The target was the anti-sigma factor antagonist from Micromonosporaceae.

Target sequence: MTQQMLTVTTRHVAARVAVLAAAGELDHDSRAVLADAAEAALHGGHDRLVIDLTELGFCDSGGLALFVDLHRRTTAGTGQVHLAGLQPPVAVVLHAANLDRILPLHPTVEEAVRAATPTG

Starting minibinder: MSRRRREEEEIRRVLRRFTRSFIRELRRLKSGPEDDYIDDAIEALREALENGDYEYILKVLAAYFYALQNGMDVDEGLEELMDEILNQ

All structures and effects described here are computed predictions, and none was confirmed by experiment.

## Mutant 1

According to the prediction, the R17A/L61S variant bound the target far worse than the template, which was initially the starting design. In binder helix 1, Ala17 still touched target Phe58 but lost the salt bridge from Arg17 to target Glu25. In helix 3, Ser61 replaced a glancing nonpolar contact with target Ala96 and Ala97 with a hydrogen bond to the Ala96 backbone. That bond apparently did not offset the losses, and the template was kept.

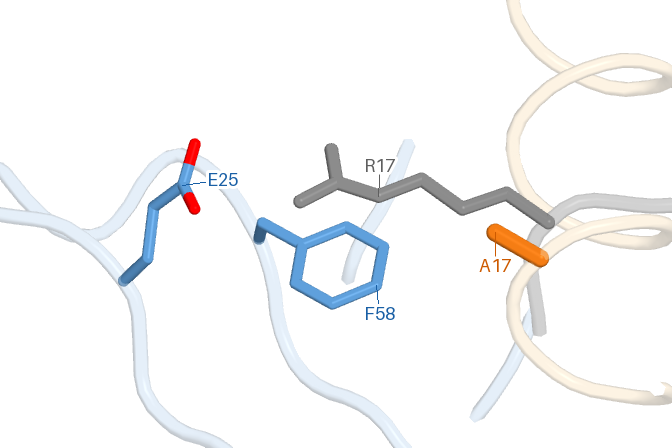
R17A beside target Glu25 and Phe58, with the old side chain in gray, the new one in orange and target residues in blue. These views use one predicted model apiece and draw its polar contacts as dashes; the discussion ignores those that don't recur across predictions.

## Mutant 2

The predicted effect of I11L, R17E and S21F on binding was strongly negative. In the template, binder Ile11 lay against target Val92, Arg17 paired with target Glu25, and Ser21 hydrogen-bonded to target Asp60. The mutant could not be placed reliably, so its contacts were unknown. A glutamate and a phenylalanine would plausibly both be poor partners for these acidic target residues.

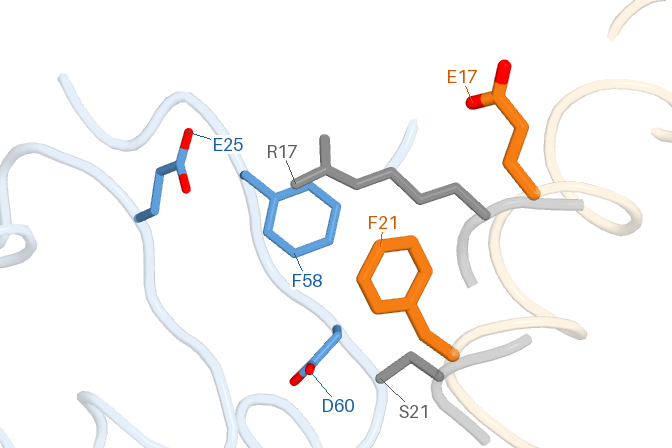
S21F and R17E near target Glu25, Phe58 and Asp60.

## Mutant 3

Together, F18W, F22Q and F65H hurt predicted binding severely, and no dependable complex emerged. Binder Phe18 had covered target Cys59, Asp60, Ser61, Leu64 and Val93, while Phe22 touched target Ser61. From helix 3, Phe65 had reached a largely nonpolar patch including target Leu64, Ala65 and Ala97. Extra bulk at position 18 or polarity at the other two may have disrupted this aromatic cluster.

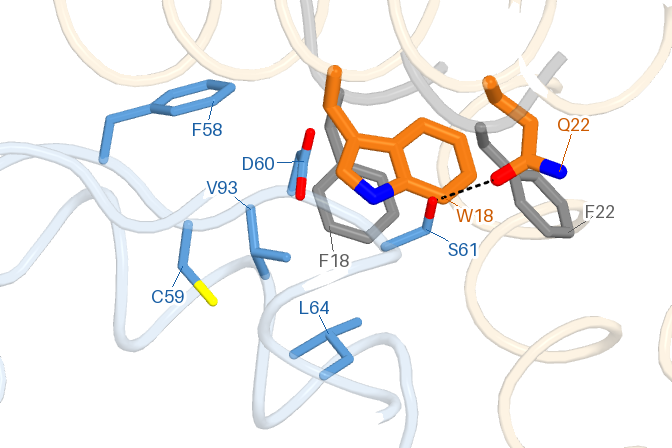
F18W and F22Q with target Phe58, Cys59, Asp60, Ser61, Leu64 and Val93.

## Mutant 4

According to the structural model, S21R and L61I increased binding to the target. Where binder Ser21 had made a hydrogen bond to target Asp60, Arg21 formed salt bridges with both Asp27 and Asp60 and lay against Phe58. Binder Ile61 settled onto target Ala96 and Ala97, which leucine had only grazed. Charge pairing and closer packing could each have contributed, and both edits entered the template.

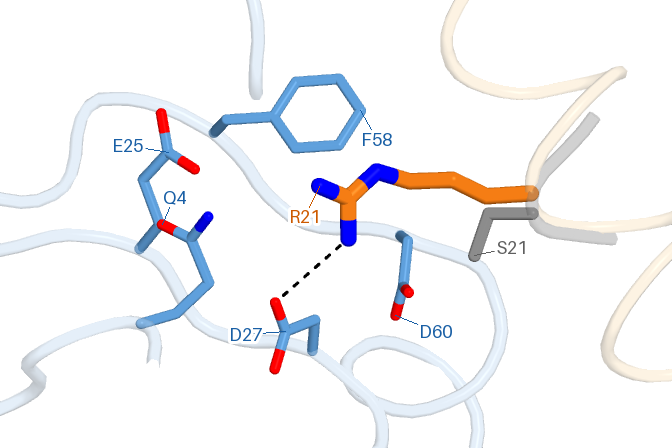
S21R among target Gln4, Glu25, Asp27, Phe58 and Asp60.

## Mutant 5

The V14F/F22N variant was predicted to bind far worse than the template. Binder Val14 had rested on target Pro89 and Val92, whereas Phe14 reached Phe58, Pro89, Val90 and Val93. Binder Asn22 replaced ring packing on target Ser61 with a hydrogen bond. Neighboring contacts shifted, and binder Leu15, Arg28 and Ile61 each lost one. The larger residue at position 14 may have displaced helix 1, although the loss of Phe22 could also have been responsible.

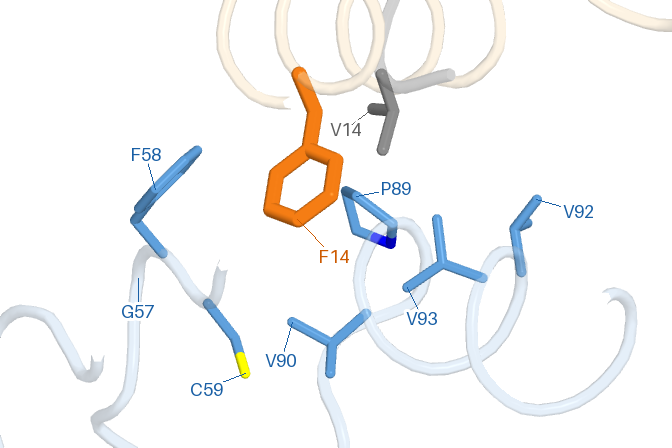
V14F with target Gly57, Phe58, Cys59, Pro89, Val90, Val92 and Val93.

## Mutant 6

V14E, F22L and F65Y had a large negative effect on modelled binding, leaving the binder's position uncertain. The edits put a charge where binder Val14 had met target Pro89 and Val92, removed the ring over target Ser61, and added a hydroxyl to the ring facing target Leu64, Ala97 and Leu99. Burying polar groups against these nonpolar surfaces was a plausible cost.

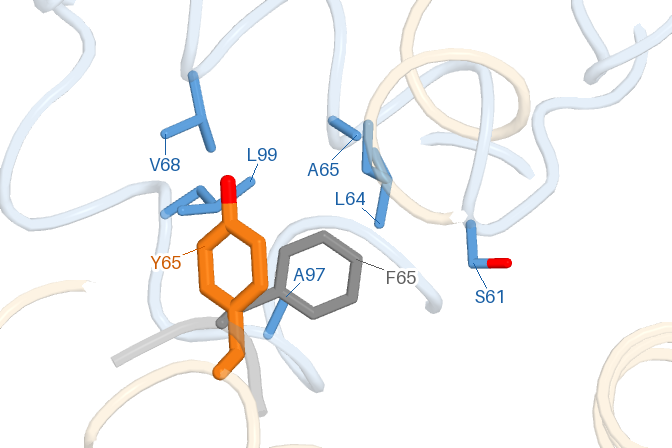
F65Y, laid onto the template's pose, with target Ser61, Leu64, Ala65, Val68, Ala97 and Leu99.

## Mutant 7

The F18L/E25Y change sharply hurt predicted binding and gave no trustworthy pose. Leucine offered less surface than binder Phe18 had spread across target Asp60, Ser61, Leu64 and Val93. Tyrosine introduced a bulky ring where binder Glu25 had hydrogen-bonded to target His28. Either edit could have spoiled the fit.

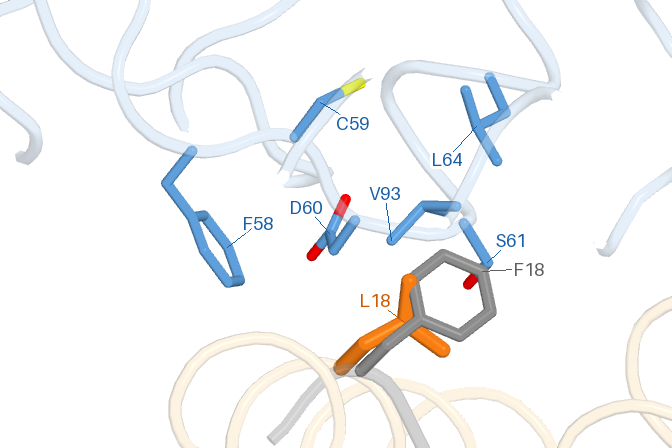
F18L with target Phe58, Cys59, Asp60, Ser61, Leu64 and Val93.

## Mutant 8

In the model, R17L, R28T and L58W greatly decreased binding. Binder Leu17 kept the contact with target Phe58 but could not pair with target Glu25. Binder Arg21 took up that partner and gave up its salt bridge to target Asp60. Binder Thr28 no longer reached target His28, while Trp58 extended the helix 3 contact from target Ala96 to His95. The added aromatic surface apparently did not make up for the two missing arginines.

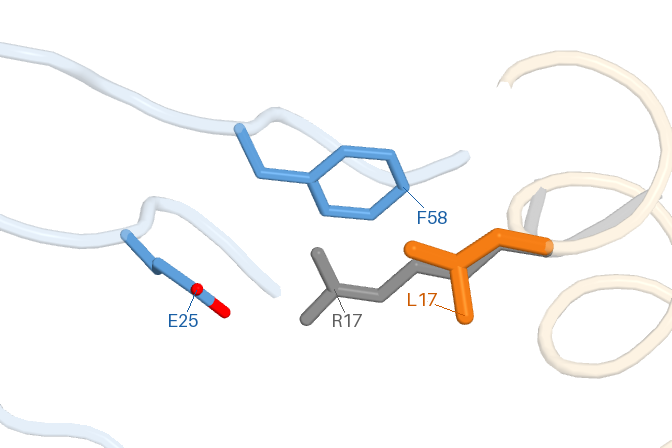
R17L beside target Glu25 and Phe58.

## Mutant 9

According to the prediction, the F22I/E25D/I61K variant bound far worse than the template. The edits removed the binder ring on target Ser61, shortened the acid that had reached target His28, and placed a charge opposite target Ala96 and Ala97. Lysine seemed ill suited to that nonpolar pair, but without a reliable structure the cause remained open.

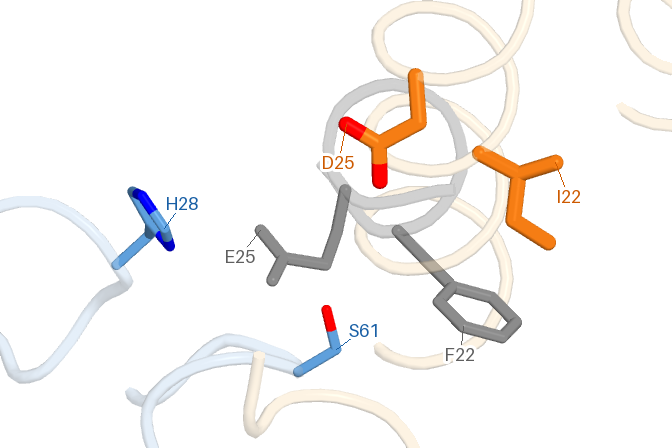
E25D and F22I, laid onto the template's pose, with target His28 and Ser61.

## Mutant 10

The computed effect of E25N, Q69L and D75K on binding was positive. Binder Asn25 traded the hydrogen bond to target His28 for bonds to Asp60 and Ser61, and a neutral amide probably suited this acidic neighborhood better than glutamate. Binder Arg28 now hydrogen-bonded to target His28 and formed a salt bridge with Asp29.

In helix 3, binder Leu69 kept the contact with target Ile102 and added nonpolar packing on Val68, along with a backbone hydrogen bond to Arg72. Lys75 in helix 4, like the aspartate before it, made no steady contact. All three edits were carried forward.

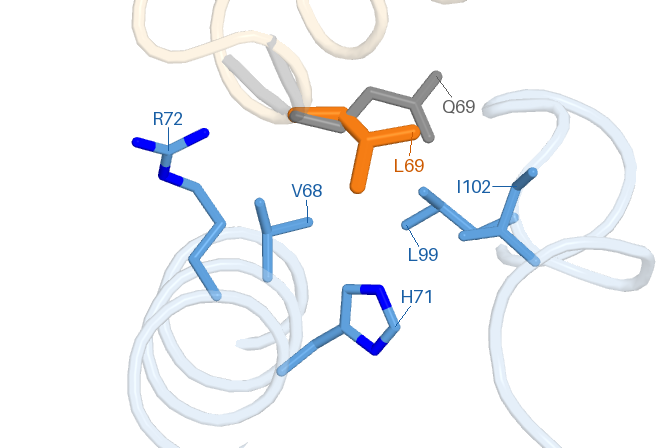
Q69L with target Val68, His71, Arg72, Leu99 and Ile102.

## Mutant 11

The R17K/R21H/G71E change hurt predicted binding. Binder Lys17 preserved the contacts with target Glu25 and Phe58, and Glu71, in a binder loop, gained a salt bridge to target Arg72. Binder His21, however, replaced the salt bridges to target Asp27 and Asp60 with packing and a hydrogen bond to Asp60. Losing this charge pairing was the likeliest explanation, and the template was retained.

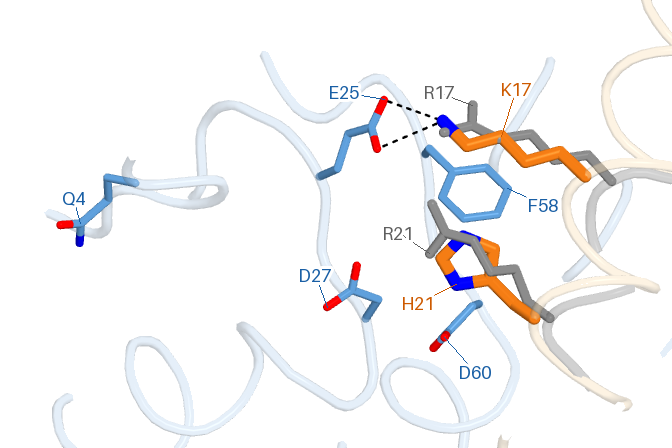
R21H and R17K near target Gln4, Glu25, Asp27, Phe58 and Asp60.

## Mutant 12

According to the structural model, E10F, R24K and V74E increased binding. None of these binder positions had held a steady target contact. Phe10 now covered target Pro88, Pro89 and Val92, extending the nonpolar face of helix 1. From helix 4, Glu74 formed a salt bridge with target Arg31 and touched Ala65, while Lys24 only brushed target Asp29. The gain probably came from the new contacts at positions 10 and 74, and all three edits joined the template.

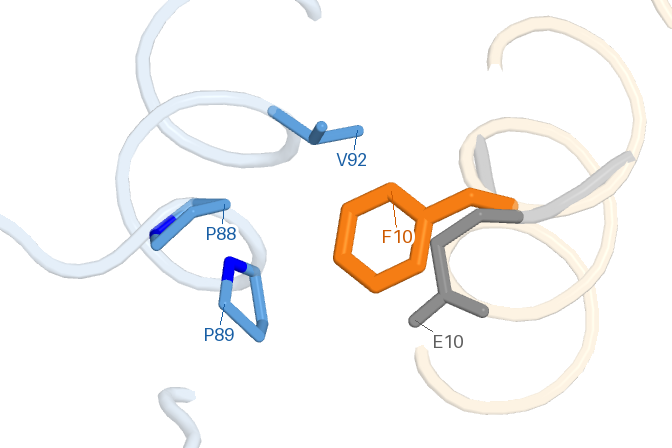
E10F with target Pro88, Pro89 and Val92.

## Mutant 13

The V14Y/R17I/R28N variant was expected to bind far worse than the template. Binder Tyr14 reached the same target residues as Phe14 had and hydrogen-bonded to the target Cys59 backbone, while binder Leu15 again lost target Val92. Binder Ile17 lacked the salt bridge to target Glu25, and Asn28 lost the contacts with target His28 and Asp29. Crowding at position 14 and the missing positive charges were both plausible causes.

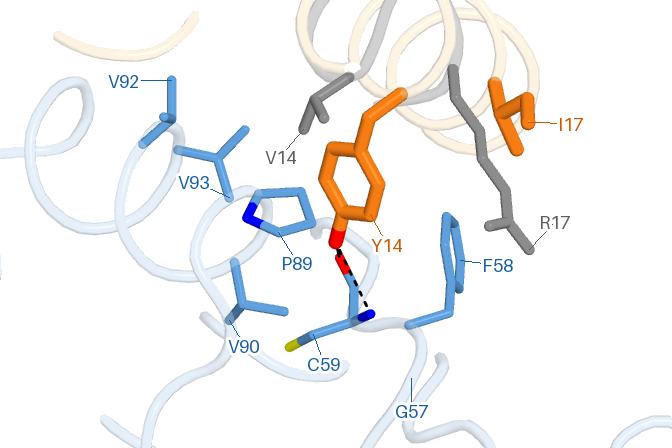
V14Y and R17I with target Gly57, Phe58, Cys59, Pro89, Val90, Val92 and Val93.

## Mutant 14

The predicted effect of V14I and N70E on binding was about neutral. Binder Ile14 sat on target Pro89 and Val92 as valine had, suggesting room for a slightly larger aliphatic residue. Binder Glu70, like asparagine, only skimmed target Arg72 and formed no salt bridge. Neither edit was adopted.

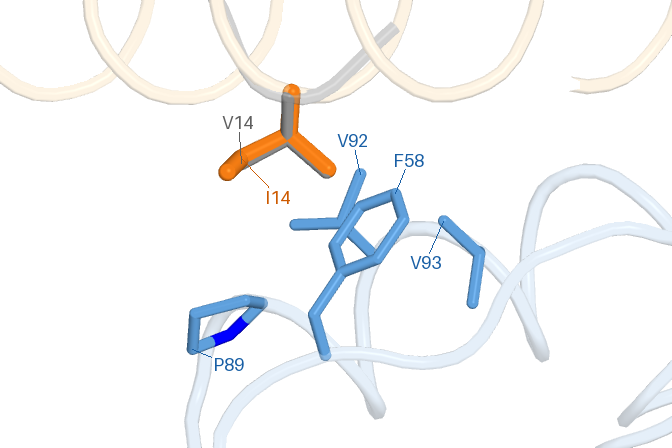
V14I with target Phe58, Pro89, Val92 and Val93.

## Mutant 15

The D40V/N70E/E80V change was essentially neutral for modelled binding. Binder positions 40 in helix 2 and 80 in helix 4 had no steady target contact before or after, and Glu70 remained marginal to target Arg72. Binder Glu74 lost its packing on target Ala65 at no evident cost. The template stayed as it was.

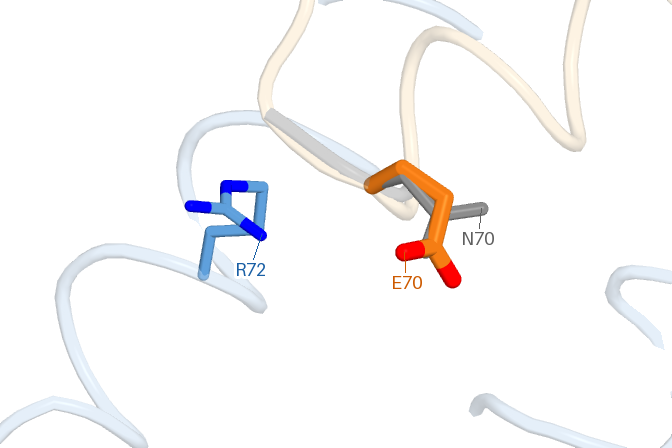
N70E beside target Arg72.

## Mutant 16

In the model, V14I, F22M and N70E left binding largely unaffected and were not adopted. Binder Ile14 and Glu70 behaved as in mutant 14, and Met22 took over the packing on target Ser61, although binder Leu15 lost target Val92. Since only F22M distinguished the two mutants, a ring appeared dispensable at position 22. Flexible methionine may fit there better than leucine or isoleucine, but those were tried only alongside other potentially disruptive edits.

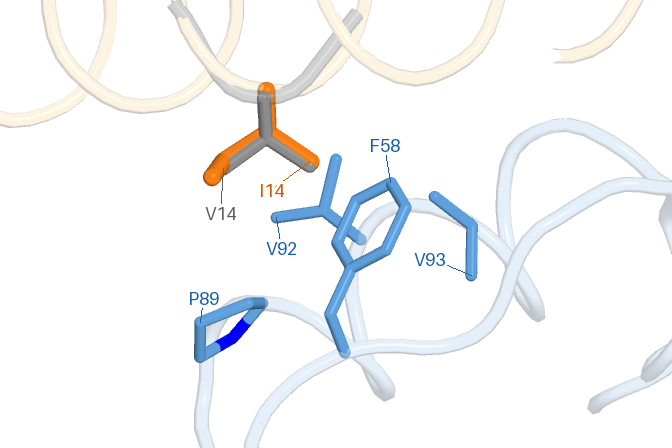
V14I shown against target Phe58, Pro89, Val92 and Val93.

## Final design and target preferences

The best design was mutant 12, which carried E10F, S21R, R24K, E25N, L61I, Q69L, V74E and D75K. It had a confidently modelled interface and was predicted to bind far better than the starting design.

Final sequence: MSRRRREEEFIRRVLRRFTRRFIKNLRRLKSGPEDDYIDDAIEALREALENGDYEYILKVIAAYFYALLNGMDEKEGLEELMDEILNQ

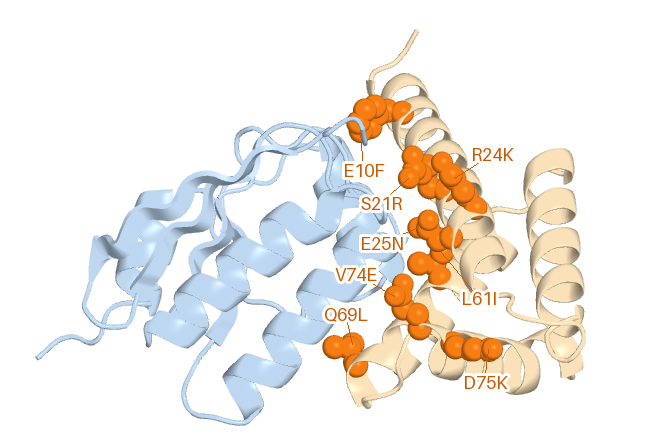
The final complex, with the target in pale blue, the binder in pale orange and side chains that differ from the start as orange spheres.

Because edits were made in groups, most preferences at single positions remained inferences. The predictions favored nonpolar side chains of matched size over the target's hydrophobic surface. On binder helix 1, these were Phe10, Ile11, Leu15 and valine or isoleucine at position 14 around target Pro88 to Val92, Phe18 over target Leu64 and Val93, and phenylalanine or methionine at position 22 on target Ser61. On helix 3, they were Leu58 and Ile61 at target Ala96 and Ala97, Phe65 at target Leu64 and Ala97, Leu68 at target Ala65, and Leu69 at target Val68 and Ile102.

At the target's acidic loops, the predictions favored long, positive side chains, with binder Arg17 for target Glu25, Arg21 for Asp27 and Asp60, and Arg28 for His28 and Asp29. They also favored a neutral amide, binder Asn25, beside target Asp60 and Ser61, and an acid, binder Glu74, opposite target Arg31.

The predictions disfavored mutants that removed any of these three arginines, replaced binder Phe18 or Phe65, put an aromatic or acidic residue at position 14, or put a polar residue at position 22 or 61.